The target was actin-related protein C1 from a flowering plant (Magnoliopsida), and the sequence used may cover only one domain. Its site consisted mostly of loops, with a few strand residues, and mixed aromatic and aliphatic side chains with charged ones.

Target sequence: MAAAAIHQFAECITCHAWSPDHSMLAFCPNNNEVHIYKFITDKWEKLHVLSKHDQIVSGIDWSRSSNKIVTVSHDRNSYVWTQEGHDWVPTLVILKLNRAALCVQWSPKENKFAVGSGAKSVCICYYEQENNWWISKVVRKKHESSVTSVAWHPNNIFLATTSTDGKCRVFSTFIKGVDTRGSQASMSTDWKFGEQIAQLDLSSMWAFGVRWSPSGKTLAFAGHNSMIYFIDDVETSPAAQNLALRDLPLRDILFLSERTVIGIGFDCNPMIFSADETGLW

Starting minibinder, 67 residues with three helices: SLKEQALAAHREAQRVHADPNSSDEEIVRAFRNFFRKARKYGGKGRAVDELEYIYALLGLRSERERR

All structures and effects described here came from computational prediction, and none was confirmed by experiment. Each variant was built on the running best and compared with it. Residues are the binder's unless assigned to the target.

The variant p.Leu57Ala + p.Gly59Ser + p.Glu65Asp scored below the starting design. Leu57 in helix 3 had rested against target Thr164, Trp206 and Phe208. In the following loop, the Gly59 backbone had hydrogen-bonded to target Arg99 and Ser146, and Glu65 had paired with target Arg76. The variant could not be placed reliably, so lost hydrophobic bulk and a shorter acid were only possible causes.

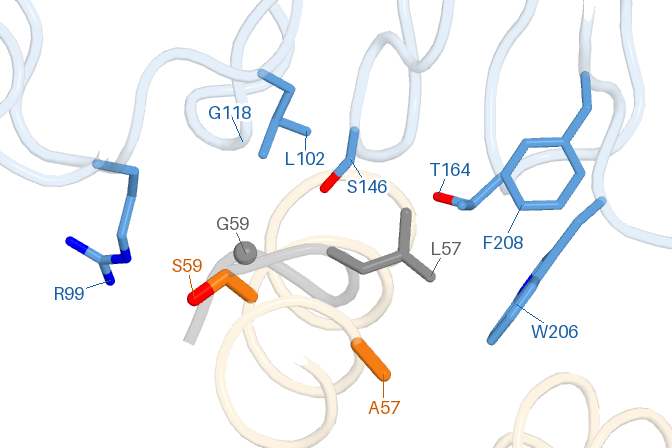
The swaps p.Leu57Ala + p.Gly59Ser are laid onto the earlier pose near target Arg99, Ser146 and Trp206, with old side chains gray, new ones orange and target residues blue. The close-ups each come from a single predicted structure, whose polar contacts are dashed; the discussion ignores those that don't recur across predictions.

Next, p.His10Trp + p.Glu52Arg + p.Leu58Gln was predicted to be severely damaging. His10 in helix 1 had hydrogen-bonded to target His224; in helix 3, Glu52 had grazed target His74 and Leu58 had leaned on target Trp206. No dependable complex emerged, leaving added bulk, reversed charge and lost hydrophobicity as unseparated suspects.

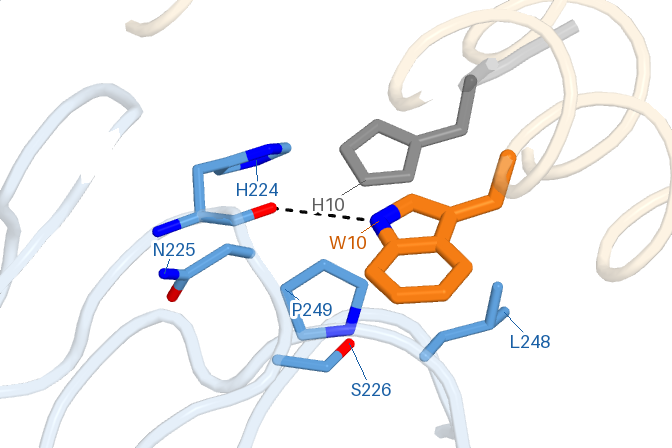
The swap p.His10Trp is shown with target His224, Leu248 and Pro249.

The pair p.Leu58Gly + p.Arg61Lys underperformed greatly in silico. Glycine removed the side chain that had met target Trp206 and may have loosened helix 3, while lysine kept the loop's positive charge where Arg61 had approached target Arg76 and Arg99. The new contacts were uncertain.

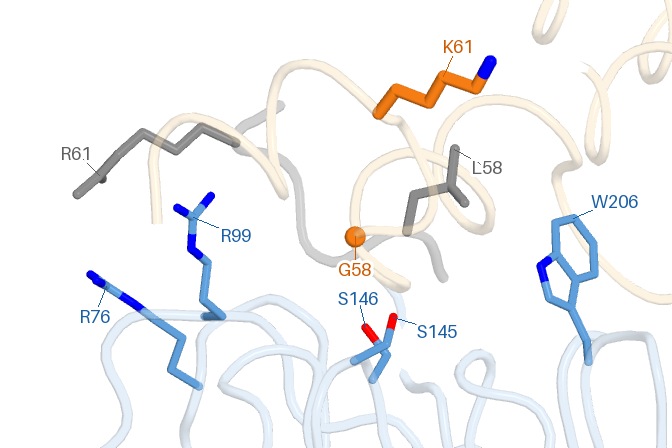
The swaps p.Leu58Gly + p.Arg61Lys appear with target Arg76, Arg99 and Trp206.

With p.Leu7Arg + p.Tyr53His + p.Arg64Gln, binding was predicted to diminish. Arg7 in helix 1 kept leucine's contact with target Leu248 and added a salt bridge to target Asp247. His53 in helix 3 traded tyrosine's hydrogen bond to target Arg251 for one to target Asn30, and loop residue 64 lost a faint touch on target Gln55. Ala6 also left target Leu248, and His10 loosened from target His224; these losses may have outweighed the gains.

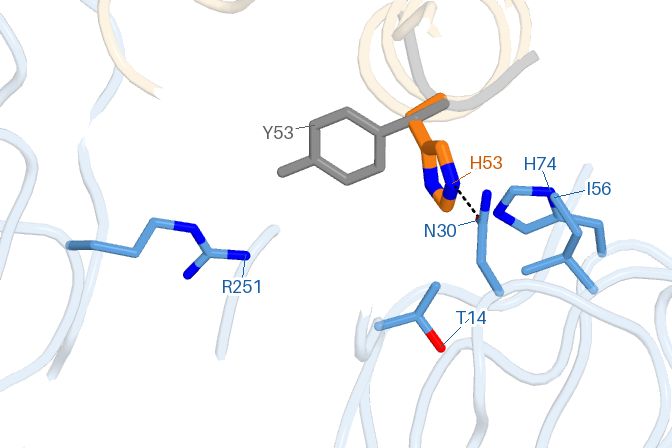
The swap p.Tyr53His is drawn with target Thr14, Asn30, Ile56 and Arg251.

The combination p.Leu7Ile + p.Arg61Leu + p.Glu65Arg scored far below the running best, and its placement was unreliable. Leu7 had touched target Leu248, and Arg61 target Arg99. Reversing the charge of Glu65 could have turned attraction to target Arg76 into repulsion, although that swap was not isolated.

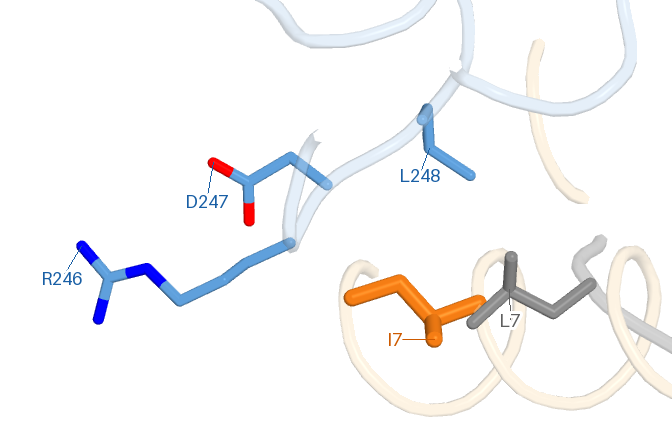
The swap p.Leu7Ile is shown with target Arg246, Asp247 and Leu248.

The variant p.Arg46Met + p.Ala56Leu was predicted to be damaging. Loop residue Arg46 had lain against target Glu11, and Ala56 in helix 3 against target His74. Removing a positive charge near an acid or enlarging a close-fitting side chain might have been costly, but the modelled complex was too uncertain to tell.

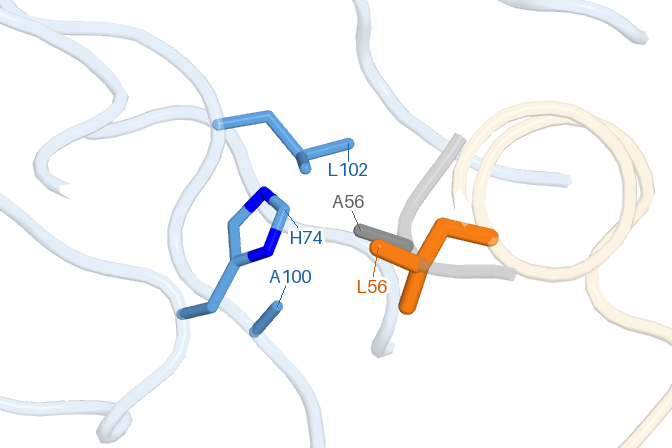
The swap p.Ala56Leu appears with target His74, Ala100 and Leu102.

Combining p.Phe31Leu + p.Tyr53His + p.Ala56Phe was predicted to diminish binding sharply. It took away the helix 2 ring that had met target Trp206, removed the tyrosine bonded to target Arg251, and put a large ring where alanine had adjoined target His74. Without a trustworthy arrangement, their shares stayed unknown.

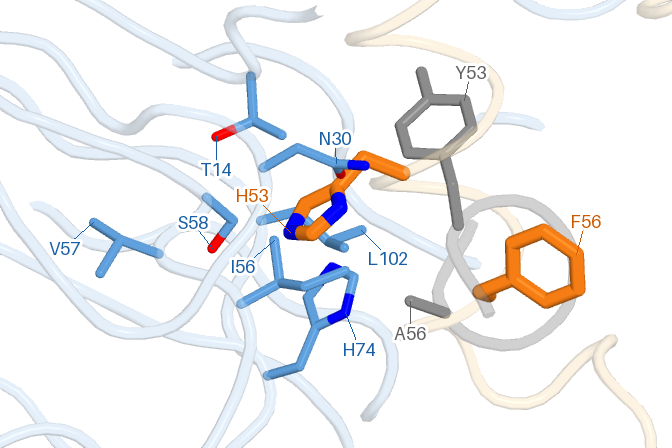
The swaps p.Ala56Phe + p.Tyr53His are laid onto the earlier pose near target Asn30, Ile56 and His74.

The pair p.Glu52Phe + p.Arg61Lys scored well below the running best, which was still the starting design. Glu52 had only brushed target His74, and lysine conserved the charge near target Arg99. The new geometry was unresolved, and the old contacts did not explain so large a drop.

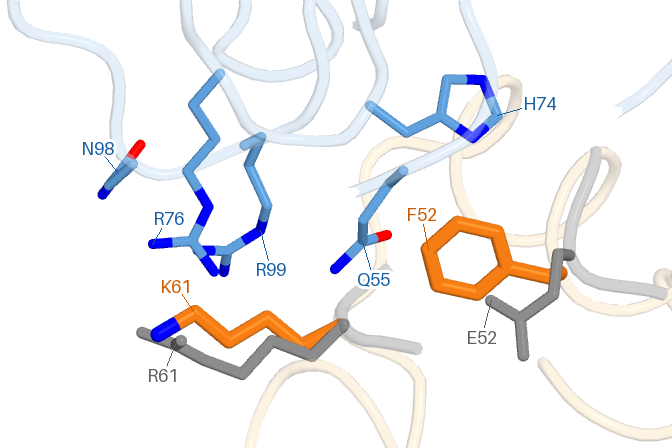
The swaps p.Arg61Lys + p.Glu52Phe are shown with target His74, Arg76 and Arg99.

The variant p.Lys44Arg + p.Glu50Tyr outperformed the running best in silico, and both swaps were carried forward. Neither position had held a steady target contact. Afterwards, loop residue Arg44 just reached target Glu11, while Tyr50 in helix 3 still had no partner. The benefit may have been indirect: Arg39 gained a hydrogen bond to the backbone of target Glu11, and His10 gained contact with target Leu248 while keeping only its backbone-directed bond to target His224.

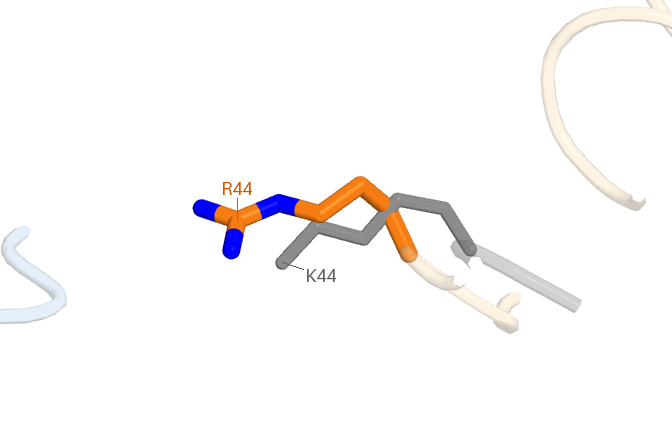
The swap p.Lys44Arg is shown with no target residue near enough to draw.

On that background, p.Lys3Ala + p.Arg39Glu underperformed in silico. Lys3 in helix 1 had formed salt bridges with target Asp247 and Asp267, and Arg39 in helix 2 had bonded to the target Glu11 backbone; neither replacement engaged the target. Tyr41 also lost its hydrogen bond to target Asp267. A new salt bridge from Arg46 to target Glu11 apparently did not compensate.

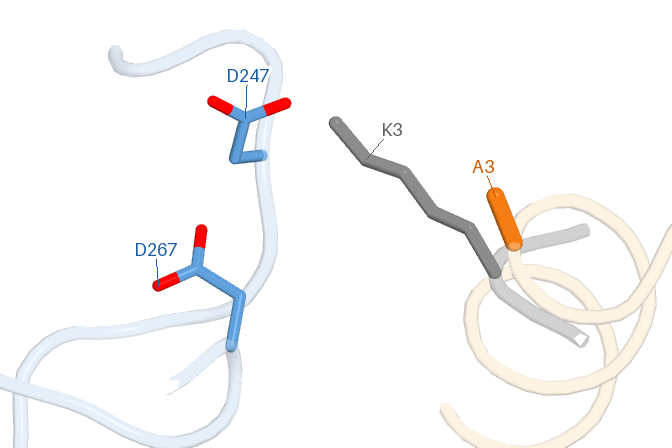
The swap p.Lys3Ala appears with target Asp247 and Asp267.

The pair p.His10Asn + p.Gly42Ser was predicted to be advantageous and joined the running best. Asn10 gave up histidine's packing against target Leu248 and Pro249, but its compact amide bonded to the side chain of target His224 as well as the backbone. Ser42 in helix 2 settled against target Cys268, which glycine had hardly reached. Either swap could have supplied the gain, which came despite Ala38 and Arg39 losing their contacts.

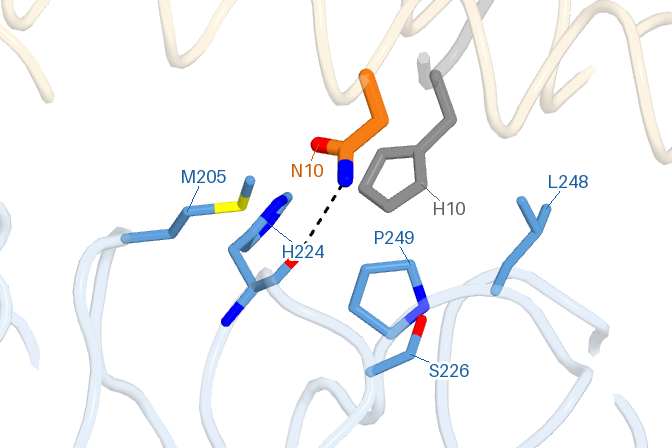
The swap p.His10Asn is drawn with target His224, Leu248 and Pro249.

For p.Leu57Ile + p.Gly59Lys + p.Arg61Asp, the predicted effect was strongly damaging, with no credible placement. Leu57 had touched target Trp206 and Phe208, and Arg61 target Arg99. The Gly59 backbone had bonded to target Arg99 and Ser146, so lysine there may have strained the loop or brought like charges together.

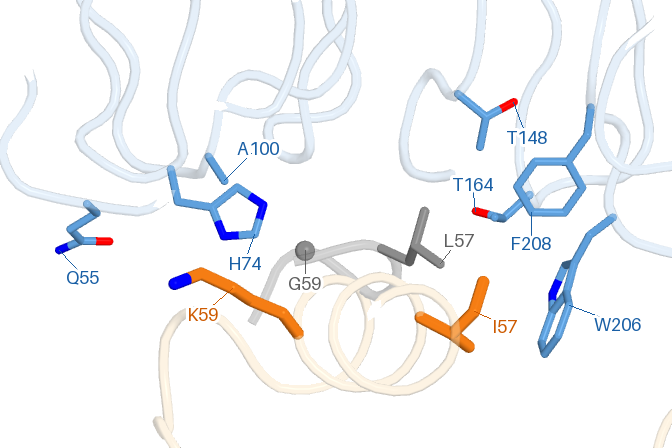
The swaps p.Leu57Ile + p.Gly59Lys are shown with target His74, Trp206 and Phe208.

The variant p.Leu57Ile + p.Arg61Asp was predicted to be tolerated, scoring about level with the running best, and was not adopted. Ile57 kept the backbone bond to target Ser146 and the aromatic contacts, adding target Thr148. Asp61 formed salt bridges with target Arg76 and Arg99, without evident net benefit. Since the preceding variant differed only by p.Gly59Lys, that swap accounted for its drop in this background.

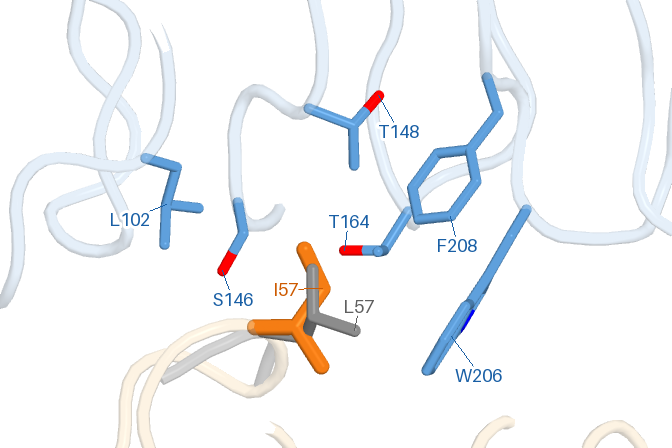
The swap p.Leu57Ile appears with target Ser146, Thr148, Trp206 and Phe208.

With p.Asn10His + p.Asp49Leu, the design scored far below the running best and could not be positioned with confidence. Asn10 had bonded to target His224, whereas Asp49 in helix 3 had lacked a steady partner. Histidine had been accommodated earlier, which cast some suspicion on the hydrophobic Leu49 or on the combination.

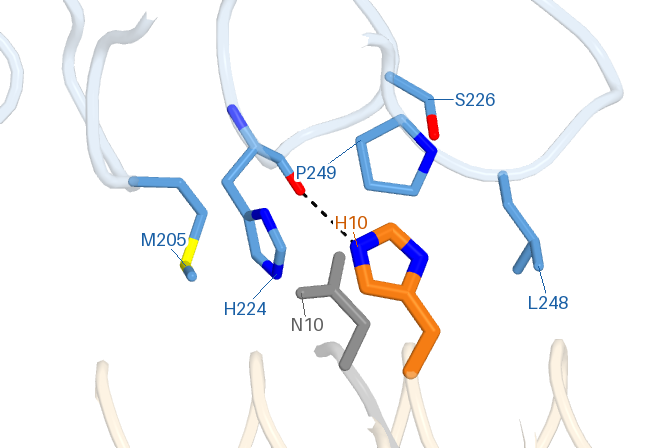
The swap p.Asn10His is shown with target Met205, His224 and Pro249.

The pair p.Tyr53Glu + p.Leu60Ser was predicted to diminish binding greatly. In the running best, Tyr53 only skimmed target His74, and loop residue Leu60 only skimmed target Arg99. These slight contacts did not account for the result, and the variant's own were undetermined.

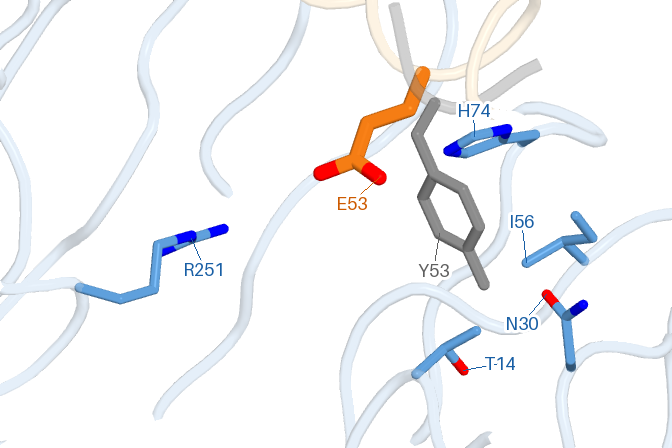
The swap p.Tyr53Glu is drawn with target Asn30, His74 and Arg251.

In helix 3, p.Ala56Val + p.Leu58Ile underperformed by a wide margin in silico. Val56 exchanged alanine's contact with target His74 for target Ala100 and Leu102, and its backbone bonded to target Ser146. Ile58 still met target Trp206, but Glu65 lost its salt bridge to target Arg76. That loss, or the poorer fit of two β-branched residues in a helix, may have contributed.

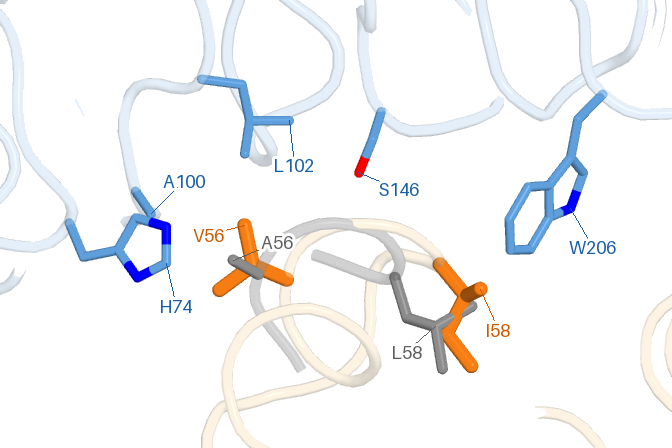
The swaps p.Ala56Val + p.Leu58Ile are shown with target His74, Ala100, Leu102 and Trp206.

The variant p.Tyr53Glu + p.Ile54Val + p.Leu57Ile, all in helix 3, was predicted to boost binding and was kept. Glu53 formed a salt bridge with target Arg251 and lay against target Phe208. Val54 reached target Trp206, where isoleucine had made no steady contact, and Ile57 retained target Ser146 and Trp206 while exchanging target Phe208 for Thr164. Asp49 gained a hydrogen bond to target Asn30, although Leu58 left target Trp206 and Gly59 lost its bond to target Arg99. Because Glu53 had fared poorly alongside Ser60, and Ile57 neutrally alongside Asp61, the benefit probably depended on the accompanying swaps.

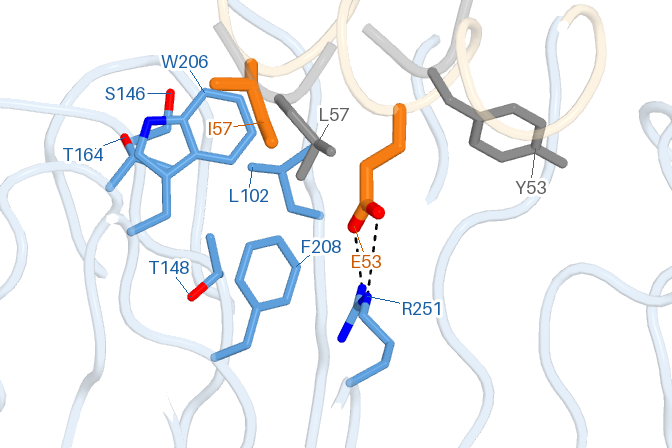
The swaps p.Leu57Ile + p.Tyr53Glu appear with target Ser146, Trp206, Phe208 and Arg251.

This last variant was the overall best, scoring far above the starting design with a confidently predicted interface. It carried p.His10Asn + p.Gly42Ser + p.Lys44Arg + p.Glu50Tyr + p.Tyr53Glu + p.Ile54Val + p.Leu57Ile.

Final sequence: SLKEQALAANREAQRVHADPNSSDEEIVRAFRNFFRKARKYSGRGRAVDYLEEVYAILGLRSERERR

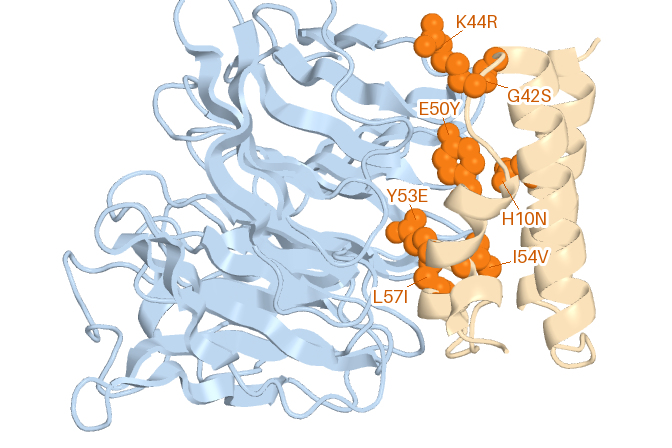
The whole final complex is shown with the target pale blue, the binder pale orange and the side chains that differ from the start as orange spheres.

Overall, the predictions favored hydrophobic cover for the target's exposed nonpolar residues: Phe31, Val54 and Ile57 on target Trp206; Phe34, Phe35 and Tyr50 on target Phe266; and Ala6, Leu7 and Tyr41 on target Leu248. Around these, they favored hydrogen-bonding side chains at positions 10, 14 and 17 for target His224 and Trp206, serine at 42 beside target Cys268, a positive charge at 3 for target Asp247 and, alongside Val54 and Ile57, an acid at 53 for target Arg251. They disfavored lysine in place of Gly59 most clearly. Variants that enlarged Ala56, replaced Leu58 or removed the acids at 49, 52 or 65 also scored lower, although none of those swaps was isolated.